Target, a GST N-terminal domain-containing protein from the Parcubacteria group: MLTLYLQPFCHYCERVLRFISEHELSVHTKDISREASVATELIALGGKRQVPYLIDETAGVSMYESADIIEYLKTHYVH

Starting antibody Fv: VH: EVQLVESGGGLVQPGGSLRLSCAASGYTFSIYYMHWVRQAPGKGLEWVGYNFLKFGLENYNEKFKGRFTISSDKSKNTAYLQMNSLRAEDTAVYYCSRSEFVPGMDYWGQGTLVTVSS VL: DIQMTQSPSSLSASVGDRVTITCRASQAIDDYLAWYQQKPGKAPKLLIYSASNLQTGVPSRFSGSGSGTDFTLTISSLQPEDFATYYCQELYSSPFTFGQGTKVEIK

Predicted structure:
């Protein structure tokens, strides 16, 4: 299961969302601007309040940085 | 040309319900944020909430705590604001507005007046 | 919630004046700020997005600056059609709060 932490109006989040949409990938989203608890959850998981942040729960992998996220998705989920 | 047109405003008694509509045209409806913003007579602007259909995003001002629900019908390019348990303090002009991935609401409707009074 | 404080609440000015309006956020919001103009009986109109970017179709006499907590809208030479109320808005954290507005009136 893929989960992407994001915030509205974030250009780097937009890059990842466009890639997900273009390749029709299935990704759950969590919006850190919606509630403080979502931002707290992100900090606990990744160590800082920064978006985008991807978790691949099945693979046990997580990462910051839109470019790294796009490359990971491309390598493991785009055929 | 992008256009947003609100409708459904009117006079309603306290405790009543009302559904506002925002008909959108001139752009791909599902890939923009759709916001609702209100303005009480003689007062400033207050953000109500948004939804974003493509990615299932939504967010509400907690002040309206379960009384207001934002929804959309993609086939009609129309957003809705369902308002329940209305109070006199909900009297306002209600606007819909859109935004892309940049901080700014670039197109607004002309608003629809909701009056809550006995 | 983020509080947005505009200064001044109102001002009187003449055609041709340079007008400066400030907006202060209660916490840092990067450049997640917009400026709007609203005339009586009309919807708001976006002037500036992302703190400093001029919206298409907005005259170049409008400019925005700032980041973090302190933001400024400037009208370099006020025109008759610029008498209106101006609002800032943060789009950083829900709820997306507007400033209380600044009314610009003819002197």
């Amino acid at each position: 299961m893929l989960t992407l932490y994001l915030q509205p109006f974030c250009h780097y989040c937009e890059r990842v969302l466009r890639f997900i949409s273009e390749h029709e990938l299935s990704v759950h989203t969590k919006d850190i601007s919606r509630e403080a608890s979502v931002a707290t959850e992100l900090i606990a998981l990744g160590g800082k309040r920064q978006v985008p942040y991807l978790i691949d729960e099945t693979a046990g992998v997580s990462m910051y940085e839109s470019a790294d996220i796009i490359e990971y998705l491309k390598t493991h989920y785009v055929h | 040309e992008v256009q947003l047109v609100e409708s459904g405003g009117g006079l309603v008694q306290p405790g009543g319900s009302l559904r506002l509509s925002c008909a959108a045209s001139g752009y791909t409806f599902s890939i923009y944020y759709m916001h609702w913003v209100r303005q009480a007579p003689g007062k400033g602007l207050e953000w109500v909430g948004y939804n974003f259909l493509k990615f299932g995003l939504e967010n509400y001002n907690e002040k309206f705590k379960g009384r207001f629900t934002i929804s959309s019908d993609k086939s009609k390019n129309t957003a809705y604001l369902q308002m329940n348990s209305l109070r006199a303090e909900d009297t306002a002009v209600y606007y819909c507005s859109r935004s892309e991935f940049v901080p700014g609401m670039d197109y607004w409707g002309q608003g629809t007046l909701v009056t809550v009074s006995s | 919630d983020i509080q947005m404080t505009q200064s001044p609440s109102s001002l009187s000015a003449s055609v041709g004046d340079r007008v400066t309006i400030t907006c202060r956020a209660s916490q840092a919001i990067d450049d997640y700020l917009a400026w709007y103009q609203q005339k009586p009986g009309k919807a708001p109109k976006l002037l500036i997005y992302s703190a400093s970017n001029l919206q298409t179709g907005v005259p170049s006499r409008f400019s925005g600056s700032g980041s973090g907590t302190d933001f400024t809208l400037t009208i370099s030479s006020l025109q008759p059609e610029d008498f209106a109320t101006y609002y800032c808005q943060e789009l950083y954290s829900s709820p997306f709060t507007f400033g209380q507005g600044t009314k610009v009136e003819i002197k």

The site centred on a target loop bearing P8 and F9, flanked by a helix (E14, L17, R18, S21) and strand residues L6 and D31. Both antibody chains surrounded target F9, while the heavy chain also covered the helix. Numbering is sequential along each chain, and antibody residues are marked heavy-chain or light-chain. All structures and binding effects were predicted computationally, not measured.

## Mutant 1

The variant combining heavy-chain S99M and E100G with light-chain L91F was predicted to be strongly affinity-reducing. Heavy-chain S99 and light-chain L91 had packed against target F9, and heavy-chain E100 had formed a salt bridge with target R18. Glycine could not supply that charge, but no reliable pose emerged and the individual effects were unresolved.

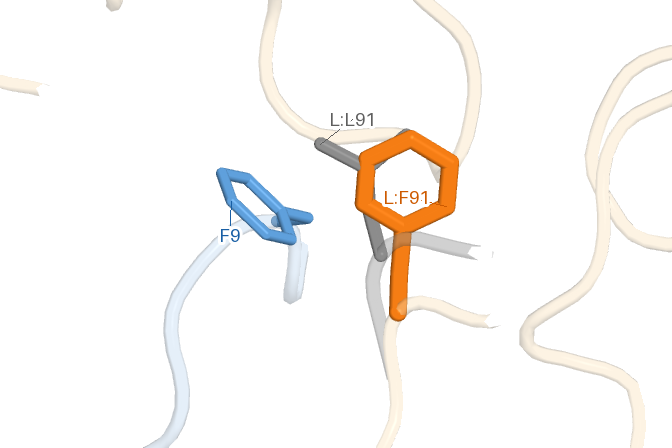
Light-chain L91F beside target F9, with the old side chain gray, the new one orange and target residues blue. Only one of the repeated predictions is pictured each time, with dashes for its possible hydrogen bonds; the description keeps to bonds found in a majority of the models.

## Mutant 2

Heavy-chain K54L stabilized the modelled complex. The CDR-H2 lysine had only grazed target S21, whereas leucine packed against it, suggesting that a compact nonpolar group suited this helix surface. Heavy-chain H35 also gained contact with target F9, and heavy-chain F101 formed backbone hydrogen bonds with target C10 and H11. This mutant became the parent sequence.

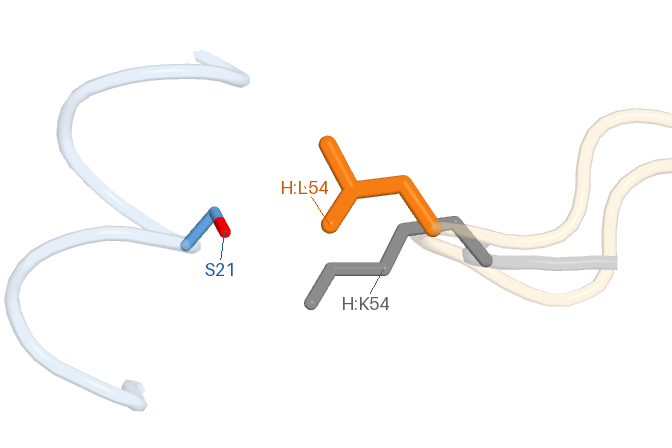
Heavy-chain K54L beside target S21.

## Mutant 3

The predicted consequence of heavy-chain Y50A was weakened binding. The CDR-H2 tyrosine had packed on target P8 and hydrogen-bonded to target D31. Alanine lacked both ring and hydroxyl, which may explain why no dependable pose was found.

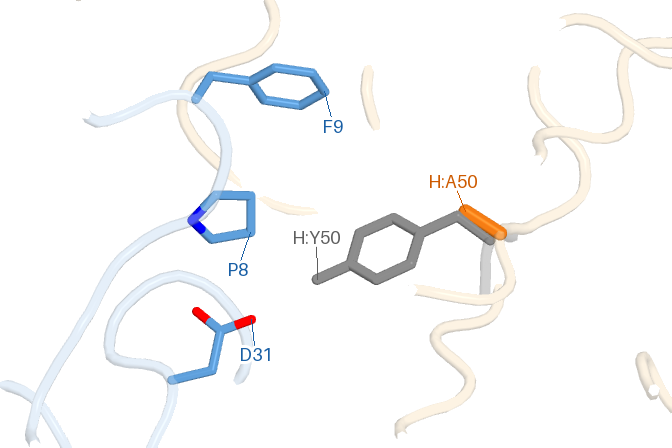
Heavy-chain Y50A with target P8, F9 and D31.

## Mutant 4

Light-chain S94E sharply lowered computed affinity. The CDR-L3 serine had shared a backbone hydrogen bond with target S33. The mutant could not be placed confidently; a longer, acidic side chain may have been hard to accommodate near target D31.

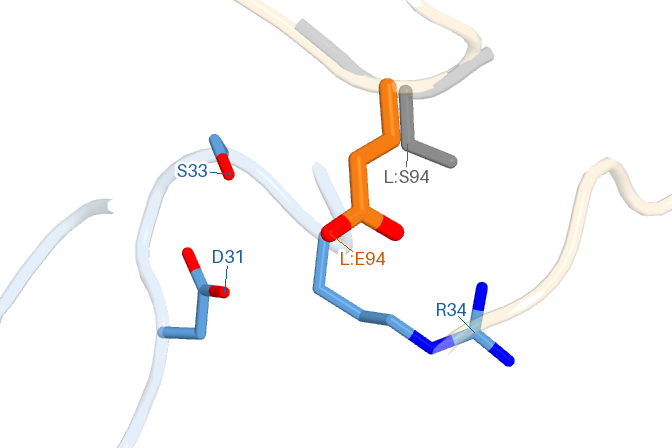
Light-chain S94E with target D31, S33 and R34.

## Mutant 5

Together, heavy-chain Y33S and Y50F and light-chain Y32N were predicted to be strongly affinity-reducing. The three tyrosines had lined the target loop from Q7 to F9, with heavy-chain Y50 also bonding to target D31. No reliable pose remained. Loss of aromatic surface was a plausible cause, although no single substitution could be blamed.

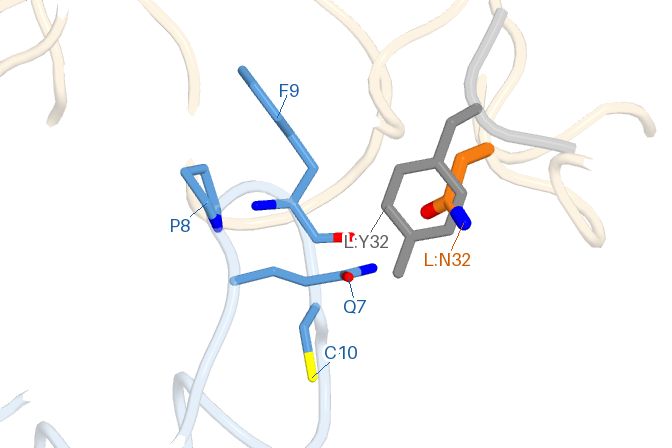
Light-chain Y32N with target Q7, P8, F9 and C10.

## Mutant 6

Heavy-chain Y50M destabilized the modelled complex and left its pose uncertain. Methionine retained hydrophobic bulk but offered neither a flat ring for target P8 nor a hydroxyl for target D31. As with alanine, the result suggested a need for tyrosine's shape or polarity.

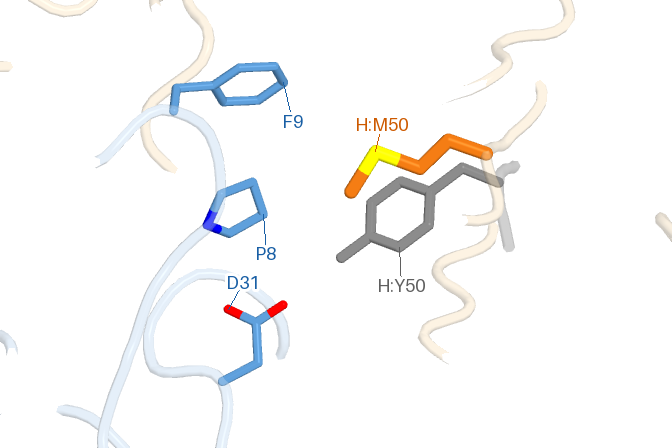
Heavy-chain Y50M with target P8, F9 and D31.

## Mutant 7

The predicted consequence of heavy-chain I31K with light-chain L91I and F96L was strengthened binding. In CDR-H1, isoleucine had barely reached target R18, whereas lysine formed a salt bridge with target E24. Light-chain L96 kept the phenylalanine's contact with target F9 but not S33, and light-chain I91 no longer touched the target steadily.

The pose shifted. Heavy-chain Y33 gained packing and a hydrogen bond with target E14, and the heavy-chain F55 backbone bonded to target T29. Heavy-chain F101 lost its backbone bonds, and heavy-chain P103 left target F9. The new charge pair may have helped, but its contribution was not isolated. All three substitutions entered the parent sequence.

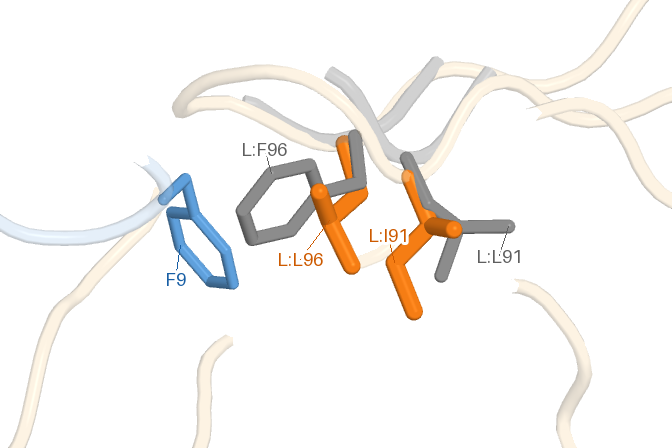
Light-chain F96L and L91I beside target F9, with the old binder laid onto the new pose.

## Mutant 8

Heavy-chain E100S lowered computed affinity. The CDR-H3 glutamate had paired with target R18, whereas the short, neutral serine made no persistent contact. Heavy-chain Y33 and L54 also lost their contacts with target E14 and S21, respectively, suggesting that the glutamate had helped seat the antibody along the helix.

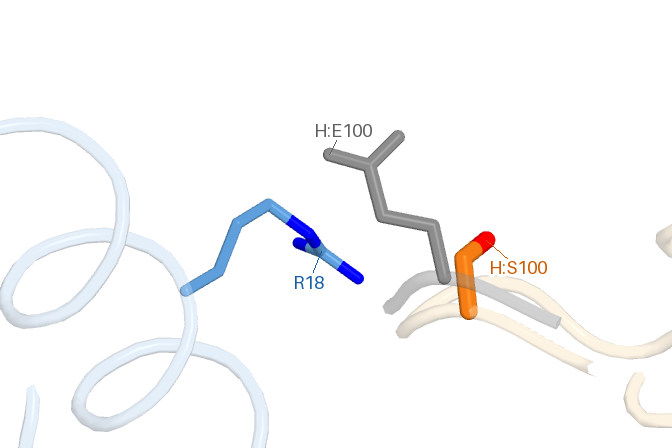
Heavy-chain E100S beside target R18.

## Mutant 9

Light-chain S94A was predicted to be affinity-enhancing. In the shifted pose, neither serine nor alanine contacted the target consistently, so the contacts did not explain the gain. The substitution was kept in the parent sequence.

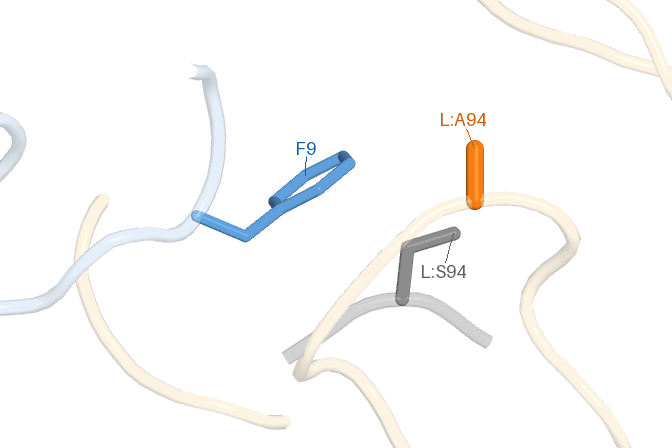
Light-chain S94A with target F9.

## Mutant 10

Light-chain L96E greatly destabilized the modelled complex. Like leucine, glutamate packed on target F9, but placing a charge against that nonpolar ring probably carried a desolvation cost. Light-chain Y92 and A94 gained contacts with target H11 and F9, respectively. However, heavy-chain Y33 lost its packing on target F9 and E14, and heavy-chain E58 lost a backbone hydrogen bond to target R34.

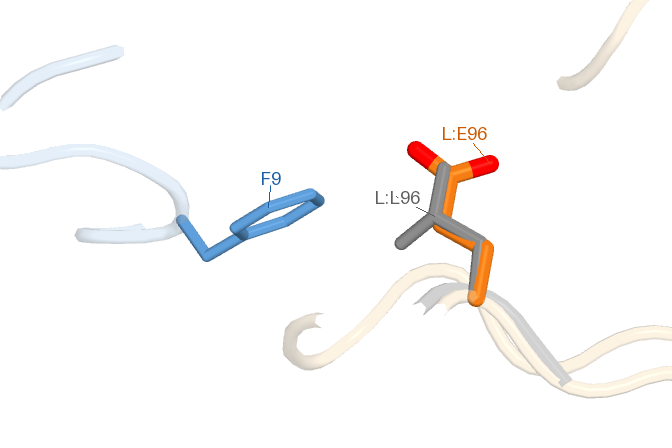
Light-chain L96E beside target F9, with the old binder laid onto the new pose.

## Mutant 11

The predicted consequence of heavy-chain F55M was greatly weakened binding. The CDR-H2 phenylalanine had packed on target L17, I20 and T29, between helix and strand, with its backbone bonded to T29. Methionine gave no trustworthy pose, suggesting that a flexible hydrophobic chain could not replace the rigid ring.

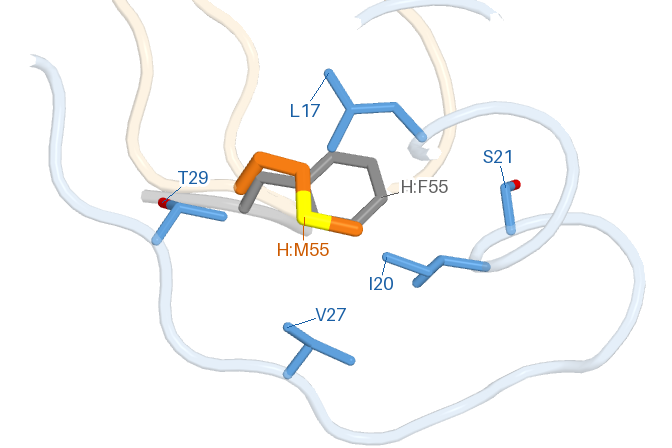
Heavy-chain F55M with target L17, I20, S21, V27 and T29.

## Mutant 12

Heavy-chain F55E with light-chain I91L and A94T sharply lowered computed affinity. The glutamate only brushed target T29, leaving the phenylalanine's hydrophobic contacts unreplaced. Light-chain L91 packed on target F9, as I91 had come to do in the parent sequence, and light-chain T94 added hydrogen bonds to target S33. The pose shifted, separating heavy-chain K31 from target E24 and heavy-chain Y33 from target E14. Loss of the ring was a likely, though not isolated, cause.

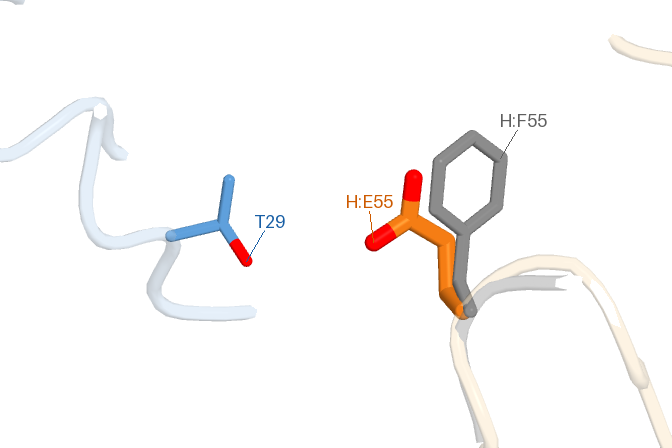
Heavy-chain F55E beside target T29, with the old binder laid onto the new pose.

## Mutant 13

The variant combining heavy-chain L57F with light-chain D30A and L96T was predicted to be strongly affinity-reducing. Heavy-chain F57 kept the leucine's contact with target L6 and added L17. Light-chain T96 still met target F9, and light-chain position 30 made no steady contact in either form.

Heavy-chain E100 regained a salt bridge with target R18, and the heavy-chain V102 backbone bonded to target E14. Losses included heavy-chain Y33 packing on target E14, the heavy-chain F55 bond to target T29 and a salt bridge between heavy-chain E58 and target R34. These changes could not be assigned to one substitution.

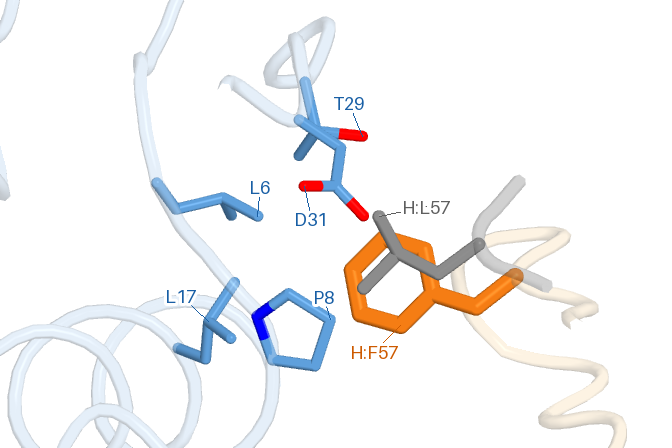
Heavy-chain L57F with target L6, P8, L17, T29 and D31.

## Mutant 14

Heavy-chain F55L and F101Y with light-chain Y92K greatly destabilized the modelled complex, leaving no reliable pose. Heavy-chain F101 had lain along target E14, L17, R18 and S21, whereas light-chain Y92 had only skimmed target P8 and F9. Altering both phenylalanines beside target L17 may have disrupted helix packing, but the effects were not separable.

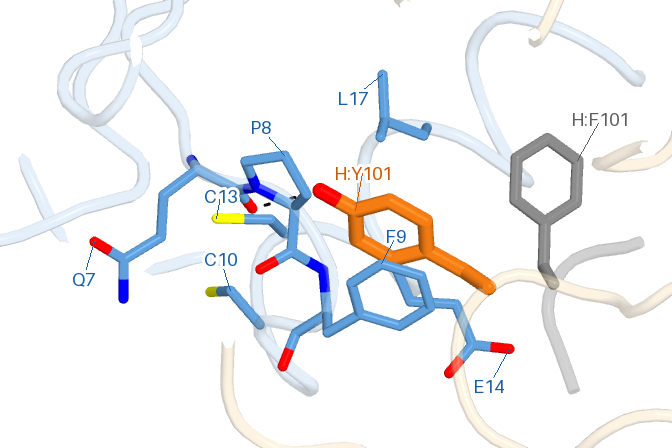
Heavy-chain F101Y with target Q7, P8, F9, C10, C13, E14 and L17.

## Mutant 15

The predicted consequence of heavy-chain F55G was greatly weakened binding, with no confidently placed complex. Glycine could in principle retain the backbone bond to target T29 but had no side chain to cover target L17 and I20, again pointing to the ring's importance.

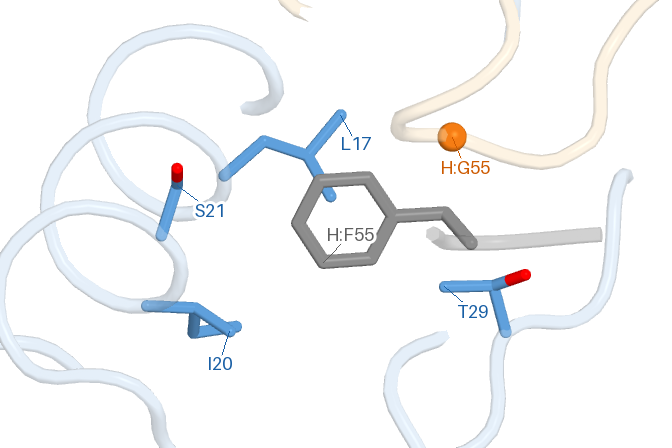
Heavy-chain F55G with target L17, I20, S21 and T29.

## Mutant 16

Heavy-chain K31F, Y33W and F55N sharply lowered computed affinity. They removed, respectively, the charge paired with target E24, the hydroxyl available to target E14 and the ring packed on target L17 and I20. No dependable pose was obtained, and any of these losses could have contributed.

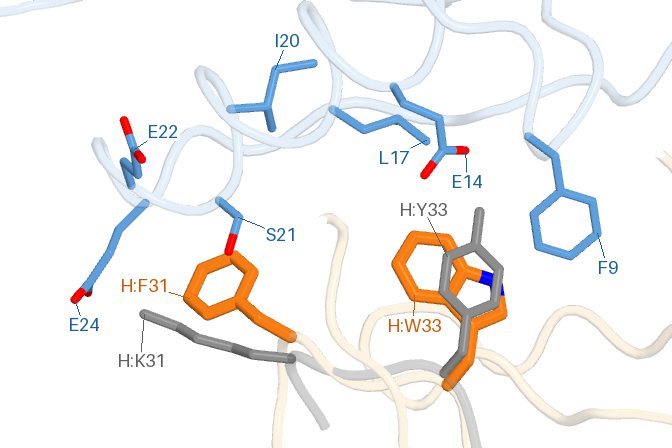
Heavy-chain Y33W and K31F with target F9, E14, L17, I20, S21, E22 and E24, with the variant laid onto the earlier design's pose.

## Mutant 17

Light-chain I91W was predicted to be affinity-enhancing. Both CDR-L3 residues packed on target F9, but the indole probably offered it a broader aromatic surface. Phenylalanine at this position had been tested only alongside other substitutions and in an earlier parent sequence, so it did not rule out an aromatic preference. The tryptophan was retained.

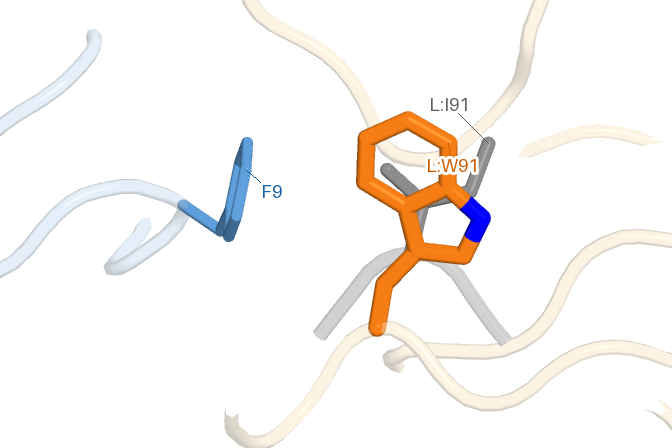
Light-chain I91W beside target F9.

## Final design and target preferences

Mutant 17 was the best design overall: VH: EVQLVESGGGLVQPGGSLRLSCAASGYTFSKYYMHWVRQAPGKGLEWVGYNFLLFGLENYNEKFKGRFTISSDKSKNTAYLQMNSLRAEDTAVYYCSRSEFVPGMDYWGQGTLVTVSS VL: DIQMTQSPSSLSASVGDRVTITCRASQAIDDYLAWYQQKPGKAPKLLIYSASNLQTGVPSRFSGSGSGTDFTLTISSLQPEDFATYYCQEWYSAPLTFGQGTKVEIK

It carried heavy-chain I31K and K54L and light-chain L91W, S94A and F96L. Its interface was modelled with confidence, and its predicted binding was far better than that of the starting antibody.

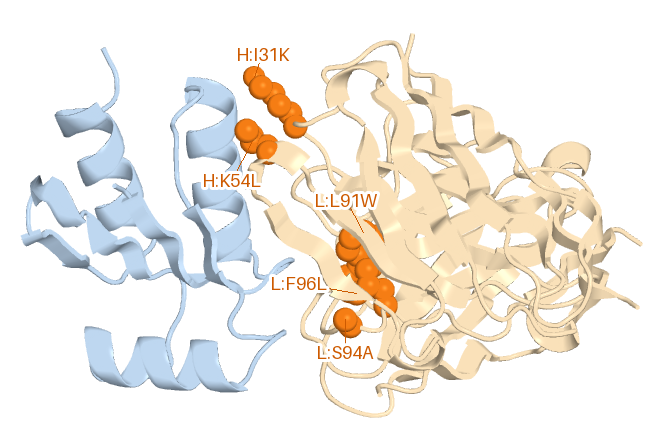
The final complex, with the target pale blue, the binder pale orange and side chains differing from the start shown as orange spheres.

The predictions favored enclosing target F9 with aromatic and nonpolar side chains: heavy-chain Y33, H35 and Y50 and light-chain W91 and L96. Along the target helix and adjoining strands, they favored phenylalanine at heavy-chain 55 and leucine at heavy-chain 54, accompanied by heavy-chain F101 and L57.

Polar contacts completed the interface. Heavy-chain K31, Y33 and E58 engaged target E24, E14 and R34, respectively, and light-chain D31 and Y32 engaged target H11. Glutamate was preferred to serine at heavy-chain 100, although its salt bridge was absent from the final model, and alanine was preferred at light-chain 94.

The predictions disfavored replacing heavy-chain F55 or Y50 with small or flexible nonaromatic residues, and placing glutamate at light-chain 94 or 96. New contacts elsewhere did not compensate when packing on target F9 or the helix was disturbed.